Side-chain edits in a minibinder against an ArsR-type helix-turn-helix protein

The target was a bacterial protein containing an ArsR-type helix-turn-helix domain, and the sequence used may be just one domain of it. The site lay mostly on helices near the two ends of that sequence, along with neighboring loop residues. All structures and binding effects described here are computed predictions, not experimental measurements.

Target sequence: MHVRTIQTLEIIMKGAANKKRIAIISLLSRQNDLDVELIAEKLNISYPSAAAHLQKMHAADIVSKEDDGYFVLHRLTTRGKQLNSLFRRLC

The starting design was a 67-residue helical minibinder that the model could not place reliably on the target. Each trial was made from the best design so far and compared with it, and every edit refers to a binder position.

Starting sequence: SNQDDRDRKELMRKIRRAIKQLKKEIKGLKEKRAREGATPALEAEIKMAEFELLVFQVALAGLIAQQ

The two are predicted to dock like this:
């Protein structure tokens, strides 16, 4: 087993190791291109909480952002999609 | 603690189940590739399932080492 694979797994799991972040991953797997306000509303969490989670998930390359001029829209990266698939198998 | 041991055993059980399911899926996907030929979509499915299997095998090995 390669040390780089273990390090990659640790980074991925730390970035998603939160019930709210797992919920965000699941939401974005079904609905692309959501801004922070809509994500907060759909998950029934505060705007500051959603924003903080999304920023940390972006830093971990789980979520990408696209600025369309008025809204910052969020979607899963390849890493985010892989995490979603992993989490679904543990259910 | 007893709660930590139960949580670890439950997680290990779920991971073993996922590994078993993934091995079955990968076998089926590879049999499909042999019958019908490779496509980019089928190759991506196989690569994703193989990555997931590796991740769970690494996780299980780590949990076993902690016993």

In trial 1, where A18V was made, the binder's predicted affinity was roughly preserved. Val18, in the binder's first helix, was modelled against target Arg89 and Leu90, whereas the alanine version had no dependable placement. Those contacts brought no clear advantage, so the starting design was retained.

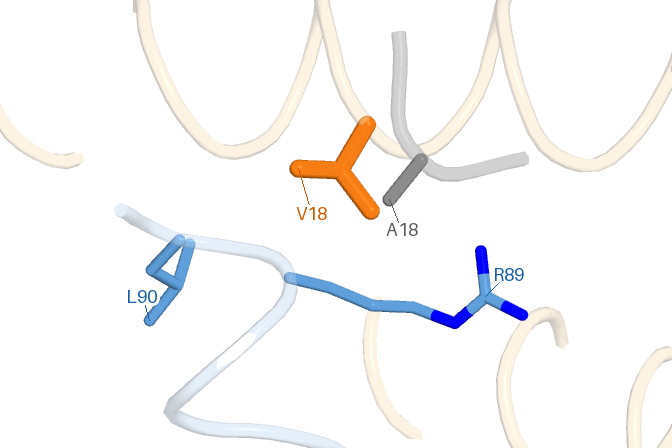
The A18V edit is shown with target Arg89 and Leu90, with the old side chain in gray, the new one in orange and target residues in blue. Each close-up shows one of several predicted models, with close polar atoms joined by dashes; some don't hold up in repeat predictions, and the text doesn't count them.

Once E52T+F56I was introduced in trial 2, the predicted interaction weakened. Both edits fell in the binder's second helix, replacing an acid and an aromatic ring with beta-branched side chains. Neither design had a trustworthy pose, so contacts could not explain the loss or assign it to either edit. Both were dropped.

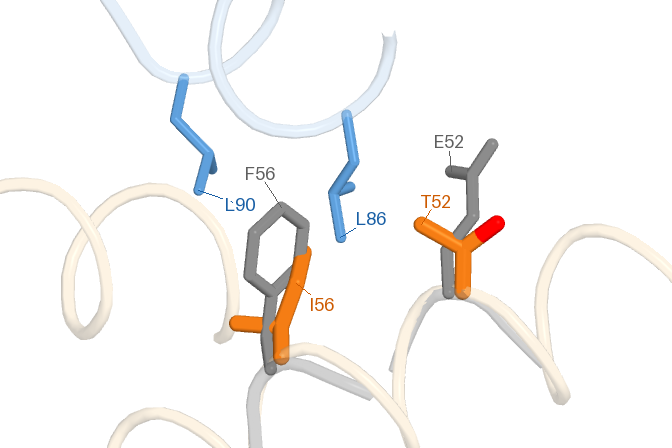
The E52T+F56I edits are shown with target Leu86 and Leu90, with the old binder laid onto the new pose.

The I15T+F51L variant in trial 3 lost predicted affinity. It made a hydrophobic position in the first helix more polar and removed a ring from the second. Either might have mattered, but with the placement still uncertain, the cause stayed open and the pair was discarded.

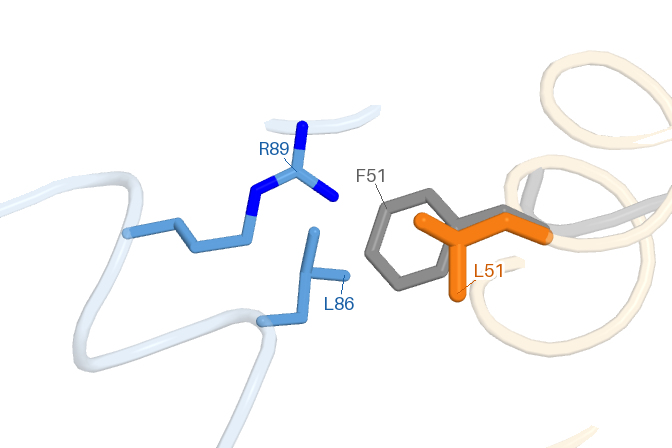
The F51L edit is shown with target Leu86 and Arg89, with the old binder laid onto the new pose.

Trial 4 assessed F56S, and its computed binding was weaker than that of the starting design, which stayed in place. There were again no reliable contacts to compare. Because this edit came alone, however, it suggested that binder position 56 benefited from bulk or hydrophobicity that a small, polar serine could not supply.

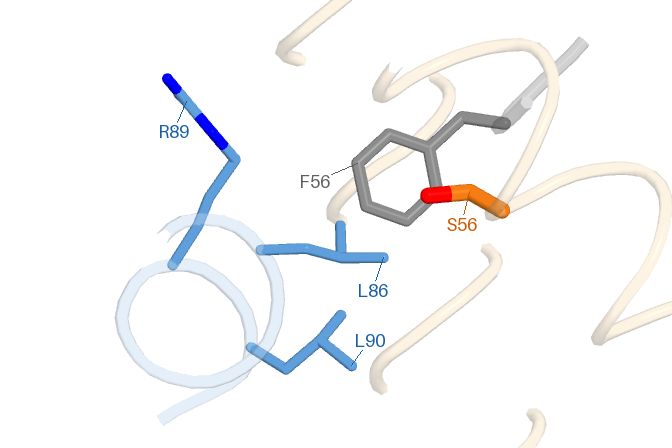
The F56S edit is shown with target Leu86, Arg89 and Leu90.

In trial 5, the model suggested that L22M+E25H hindered recognition of the target. The edits lay about a turn apart on the first helix, making one side chain more flexible and removing the other's negative charge. The binder settled convincingly neither before nor after, leaving the loss unexplained, and neither edit was kept.

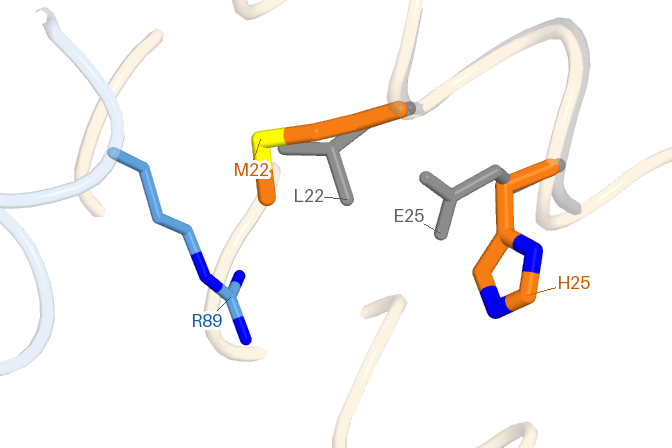
The L22M+E25H edits are shown with target Arg89, with the old binder laid onto the new pose.

With F51W in trial 6, the modelled association seemed to improve. The Phe51 design had lacked a defined pose, but Trp51, in the second helix, formed a hydrogen bond to target Thr5 and rested against target Thr8, Gln82 and Leu86. Tryptophan offers a broader ring and an NH donor that phenylalanine lacks, which plausibly suited this partly polar patch. F51W was carried forward.

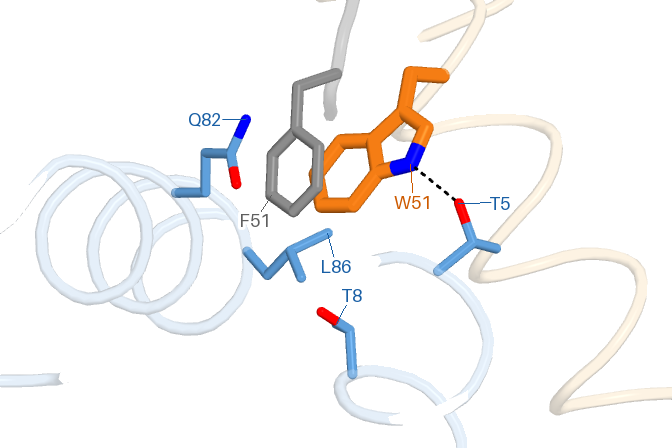
The F51W edit is shown with target Thr5, Thr8, Gln82 and Leu86.

Where L11N was made in trial 7, predicted affinity fell sharply. Leu11, in the binder's first helix, had only grazed target Leu90, yet with asparagine the binder could no longer be placed reliably. So light a contact did not explain so large a loss. Asparagine is polar and a poor helix former, so it may have unsettled the binder itself. Leucine stayed.

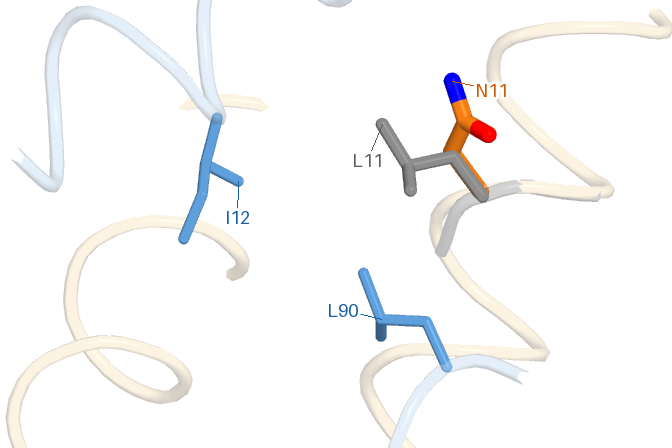
The L11N edit is shown with target Ile12 and Leu90, with the variant laid onto the earlier design's pose.

Once A59G was introduced in trial 8, the computed interaction persisted essentially unaltered. Ala59, in the second helix, had brushed target Leu9, Ile12 and Met13, and glycine remained in faint contact with Leu9 and Met13. The methyl group apparently contributed little in this pose, but removing it gained nothing, so the edit was not adopted.

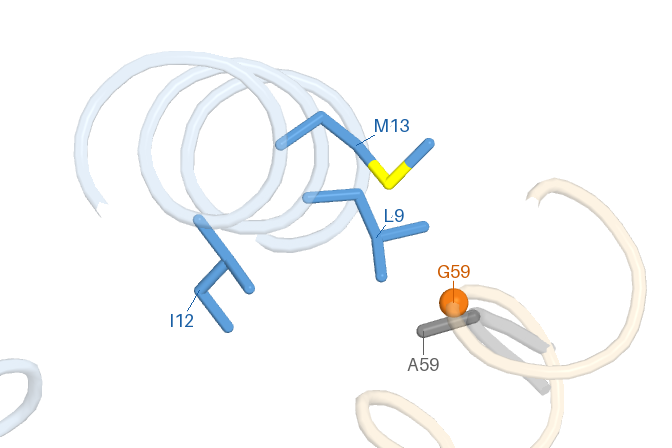
The A59G edit is shown with target Leu9, Ile12 and Met13.

The F56L variant in trial 9 lost affinity in the prediction. Binder Phe56 had lain across target Leu86, Arg89 and Leu90, while leucine reached only Leu86. Binder Lys14 also lost its packing against target Leu90, and binder Trp51 its hydrogen bond to target Thr5. Taken with F56S, this implied that the ring's size and shape mattered beyond simple hydrophobicity. Phe56 was retained.

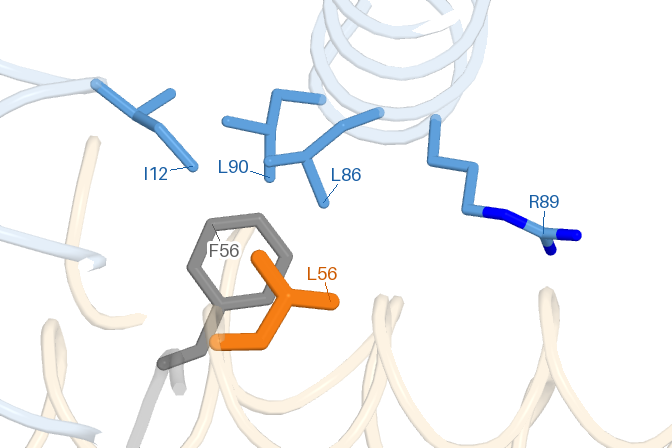
The F56L edit is shown with target Ile12, Leu86, Arg89 and Leu90.

Trial 10 assessed R17M+V55I, whose predicted binding was weaker than that of the best design so far. Arg17, in the first helix, had donated a hydrogen bond to the backbone of target Cys91, whereas methionine, with no side-chain donor, made no consistent contact. Ile55, in the second helix, met target Leu9 and Leu86 just as valine had, but binder Trp51 lost its bond to target Thr5. Lost hydrogen bonding, crowding at position 55 or both could have been responsible. Neither edit was kept.

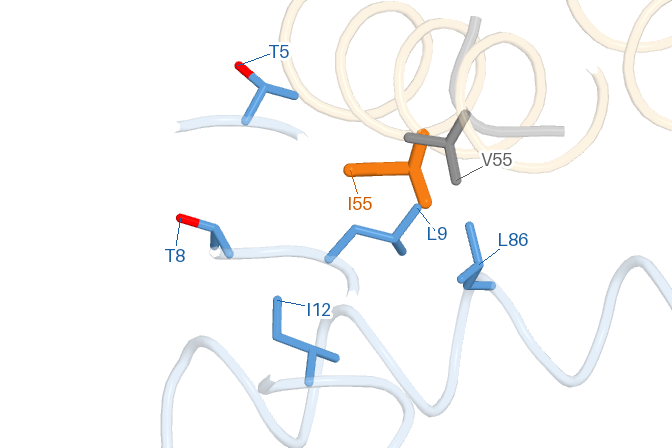
The V55I edit is shown with target Thr5, Thr8, Leu9, Ile12 and Leu86.

In trial 11, the model suggested that G62V greatly enhanced recognition of the target. Gly62, in the second helix, had scarcely reached target Met13, while valine packed against target Met13 and Lys14. The pose shifted as well. Binder Asp7 and Glu10 formed salt bridges with target Lys19, and Asp7 also packed against it, while binder Trp51 gave up its contacts with target Thr5, Gln82 and Leu86. Valine probably supplied missing hydrophobic surface and may have steadied the helix, although the gain could also reflect the new placement. F51W+G62V became the best design so far.

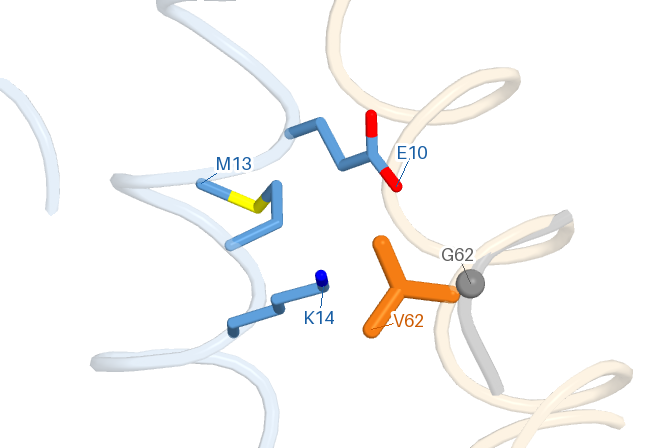
The G62V edit is shown with target Glu10, Met13 and Lys14, with the old binder laid onto the new pose.

With E52M in trial 12, the predicted association seemed to hold. Binder Glu52 had packed against target Leu86 and Arg89 and formed a salt bridge with the arginine. Methionine preserved the packing without the charge pair, so its greasier contact may have offset the lost bridge. The edit was not adopted on this result.

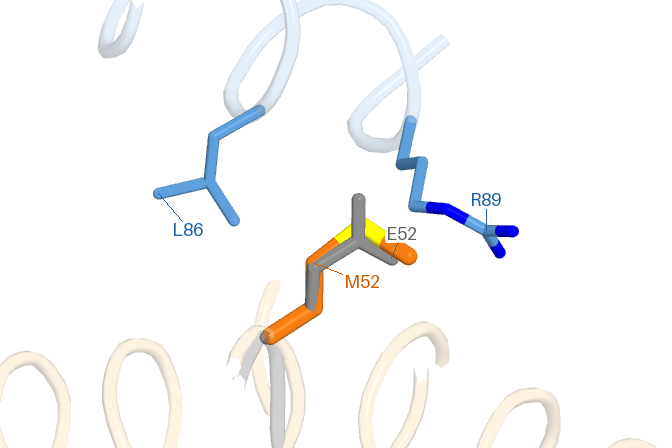
The E52M edit is shown with target Leu86 and Arg89.

The E52M+V55A variant in trial 13 gained predicted affinity. Binder Met52 again lay against target Leu86 and Arg89 without the salt bridge, and Ala55 kept valine's contacts with target Leu9 and Leu86 but not Met13. Elsewhere, binder Arg17 gained a hydrogen bond to the target Cys91 backbone, and binder Trp51 and Leu54 gained packing with target Gln82 and Ile6, respectively. Binder Glu10 lost its bridge to target Lys19.

Since E52M alone had been neutral, the comparison pointed to V55A, at least alongside Met52. The smaller, helix-friendly alanine may have let its neighbors settle better against the target. Both edits were carried forward.

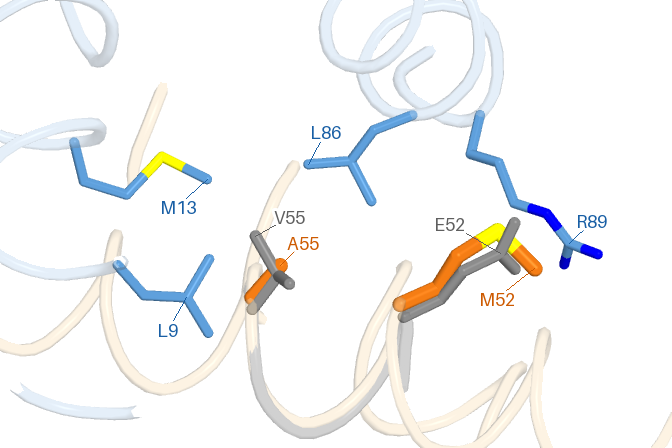
The E52M+V55A edits are shown with target Leu9, Met13, Leu86 and Arg89.

Trial 14 assessed A18I+M52W, and its computed binding was far weaker than that of the best design so far. Binder Ala18 had lightly touched target Leu90, and Met52 had rested on target Leu86 and Arg89. With both enlarged, no reliable pose remained. Overcrowding was a reasonable inference, but neither edit could be blamed individually, and both were dropped.

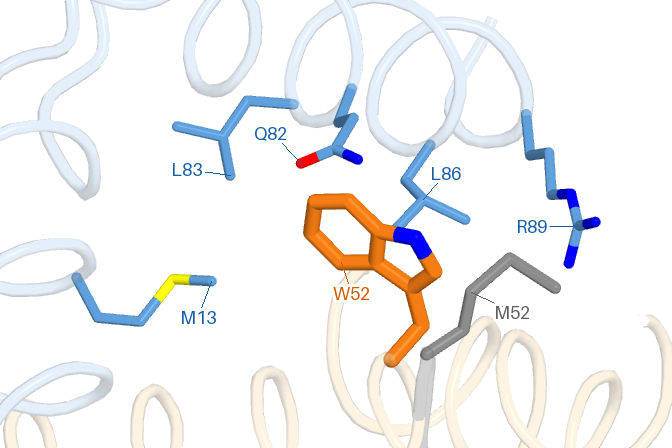
The M52W edit is shown with target Met13, Gln82, Leu83, Leu86 and Arg89.

Where A55V+L63S was made in trial 15, predicted affinity dropped steeply. Binder Ala55 had sat against target Leu9 and Leu86, and Leu63, farther along the second helix, had covered target Ala17. The variant had no dependable placement. Valine at 55 had been tolerated alongside Met52 in trial 12, so the added damage probably came from exchanging hydrophobic Leu63 for a small polar residue. The pair was discarded.

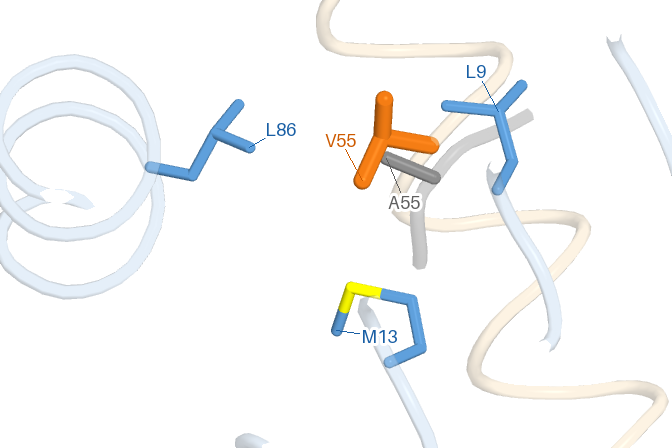
The A55V edit is shown with target Leu9, Met13 and Leu86.

Once L22D was introduced in trial 16, the modelled interaction weakened. Leu22, in the first helix, had packed against target Arg89, and aspartate formed a salt bridge with it instead. However, binder Glu25 lost its own bridge to Arg89, binder Arg17 its hydrogen bond to target Cys91, and binder Trp51 its contact with target Gln82. The new acid may simply have competed with Glu25 while sacrificing leucine's packing. Leu22 stayed.

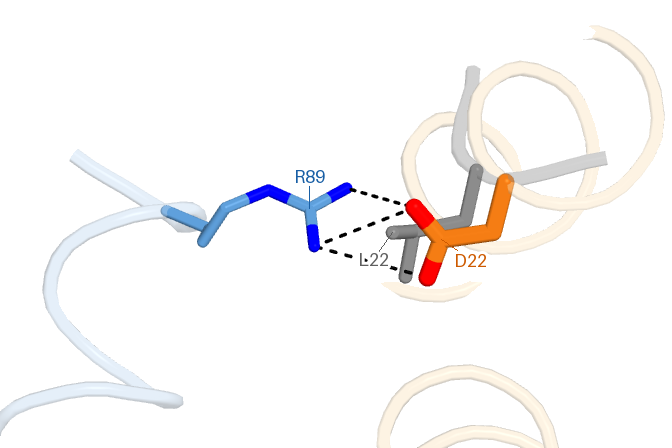
The L22D edit is shown with target Arg89.

The best design overall came from trial 13 and carried F51W+E52M+V55A+G62V. It was predicted to bind far better than the starting design, with a confidently modelled interface.

Final sequence: SNQDDRDRKELMRKIRRAIKQLKKEIKGLKEKRAREGATPALEAEIKMAEWMLLAFQVALAVLIAQQ

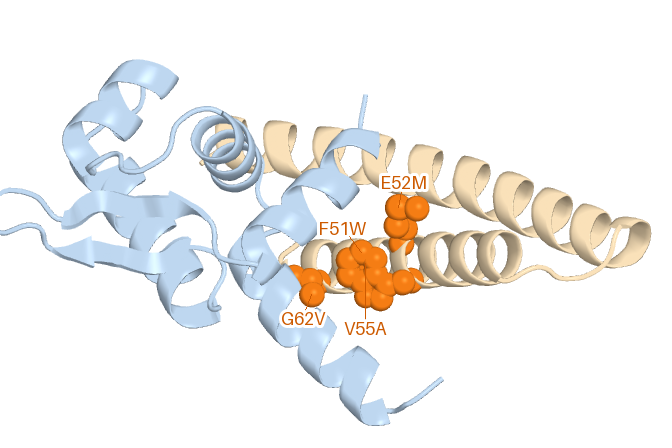
The whole final complex is shown with the target in pale blue, the binder in pale orange and the side chains that differ from the start as orange spheres.

For this target, the predictions favored a hydrophobic second helix with side chains sized to their positions. Aromatics did best at binder Trp51, against target Leu9 and Gln82, and Phe56, against target Leu86, Phe87, Arg89 and Leu90. Between them, a small alanine was favored at 55 with methionine at 52, although glutamate had served equally at 52 beside Val55. Binder Val62 and Leu63 extended the packing to target Met13, Lys14 and Ala17, while binder Leu54, Val58 and Ala59 filled out the face.

On the first helix, the predictions favored keeping Leu11, which ended up against target Ala17, Asn18 and Ile22, and Leu22, against target Arg89. Charged binder residues added modelled contacts, though none was tested alone: Asp7 with target Lys19 and Lys20, Lys14 and Arg17 with the target's C-terminal end, and Glu25 with target Arg89. The predictions argued against shrinking binder Phe56, leaving glycine at 62, enlarging 18 and 52 together, putting an acid at 22, or making position 11, and probably 63, polar.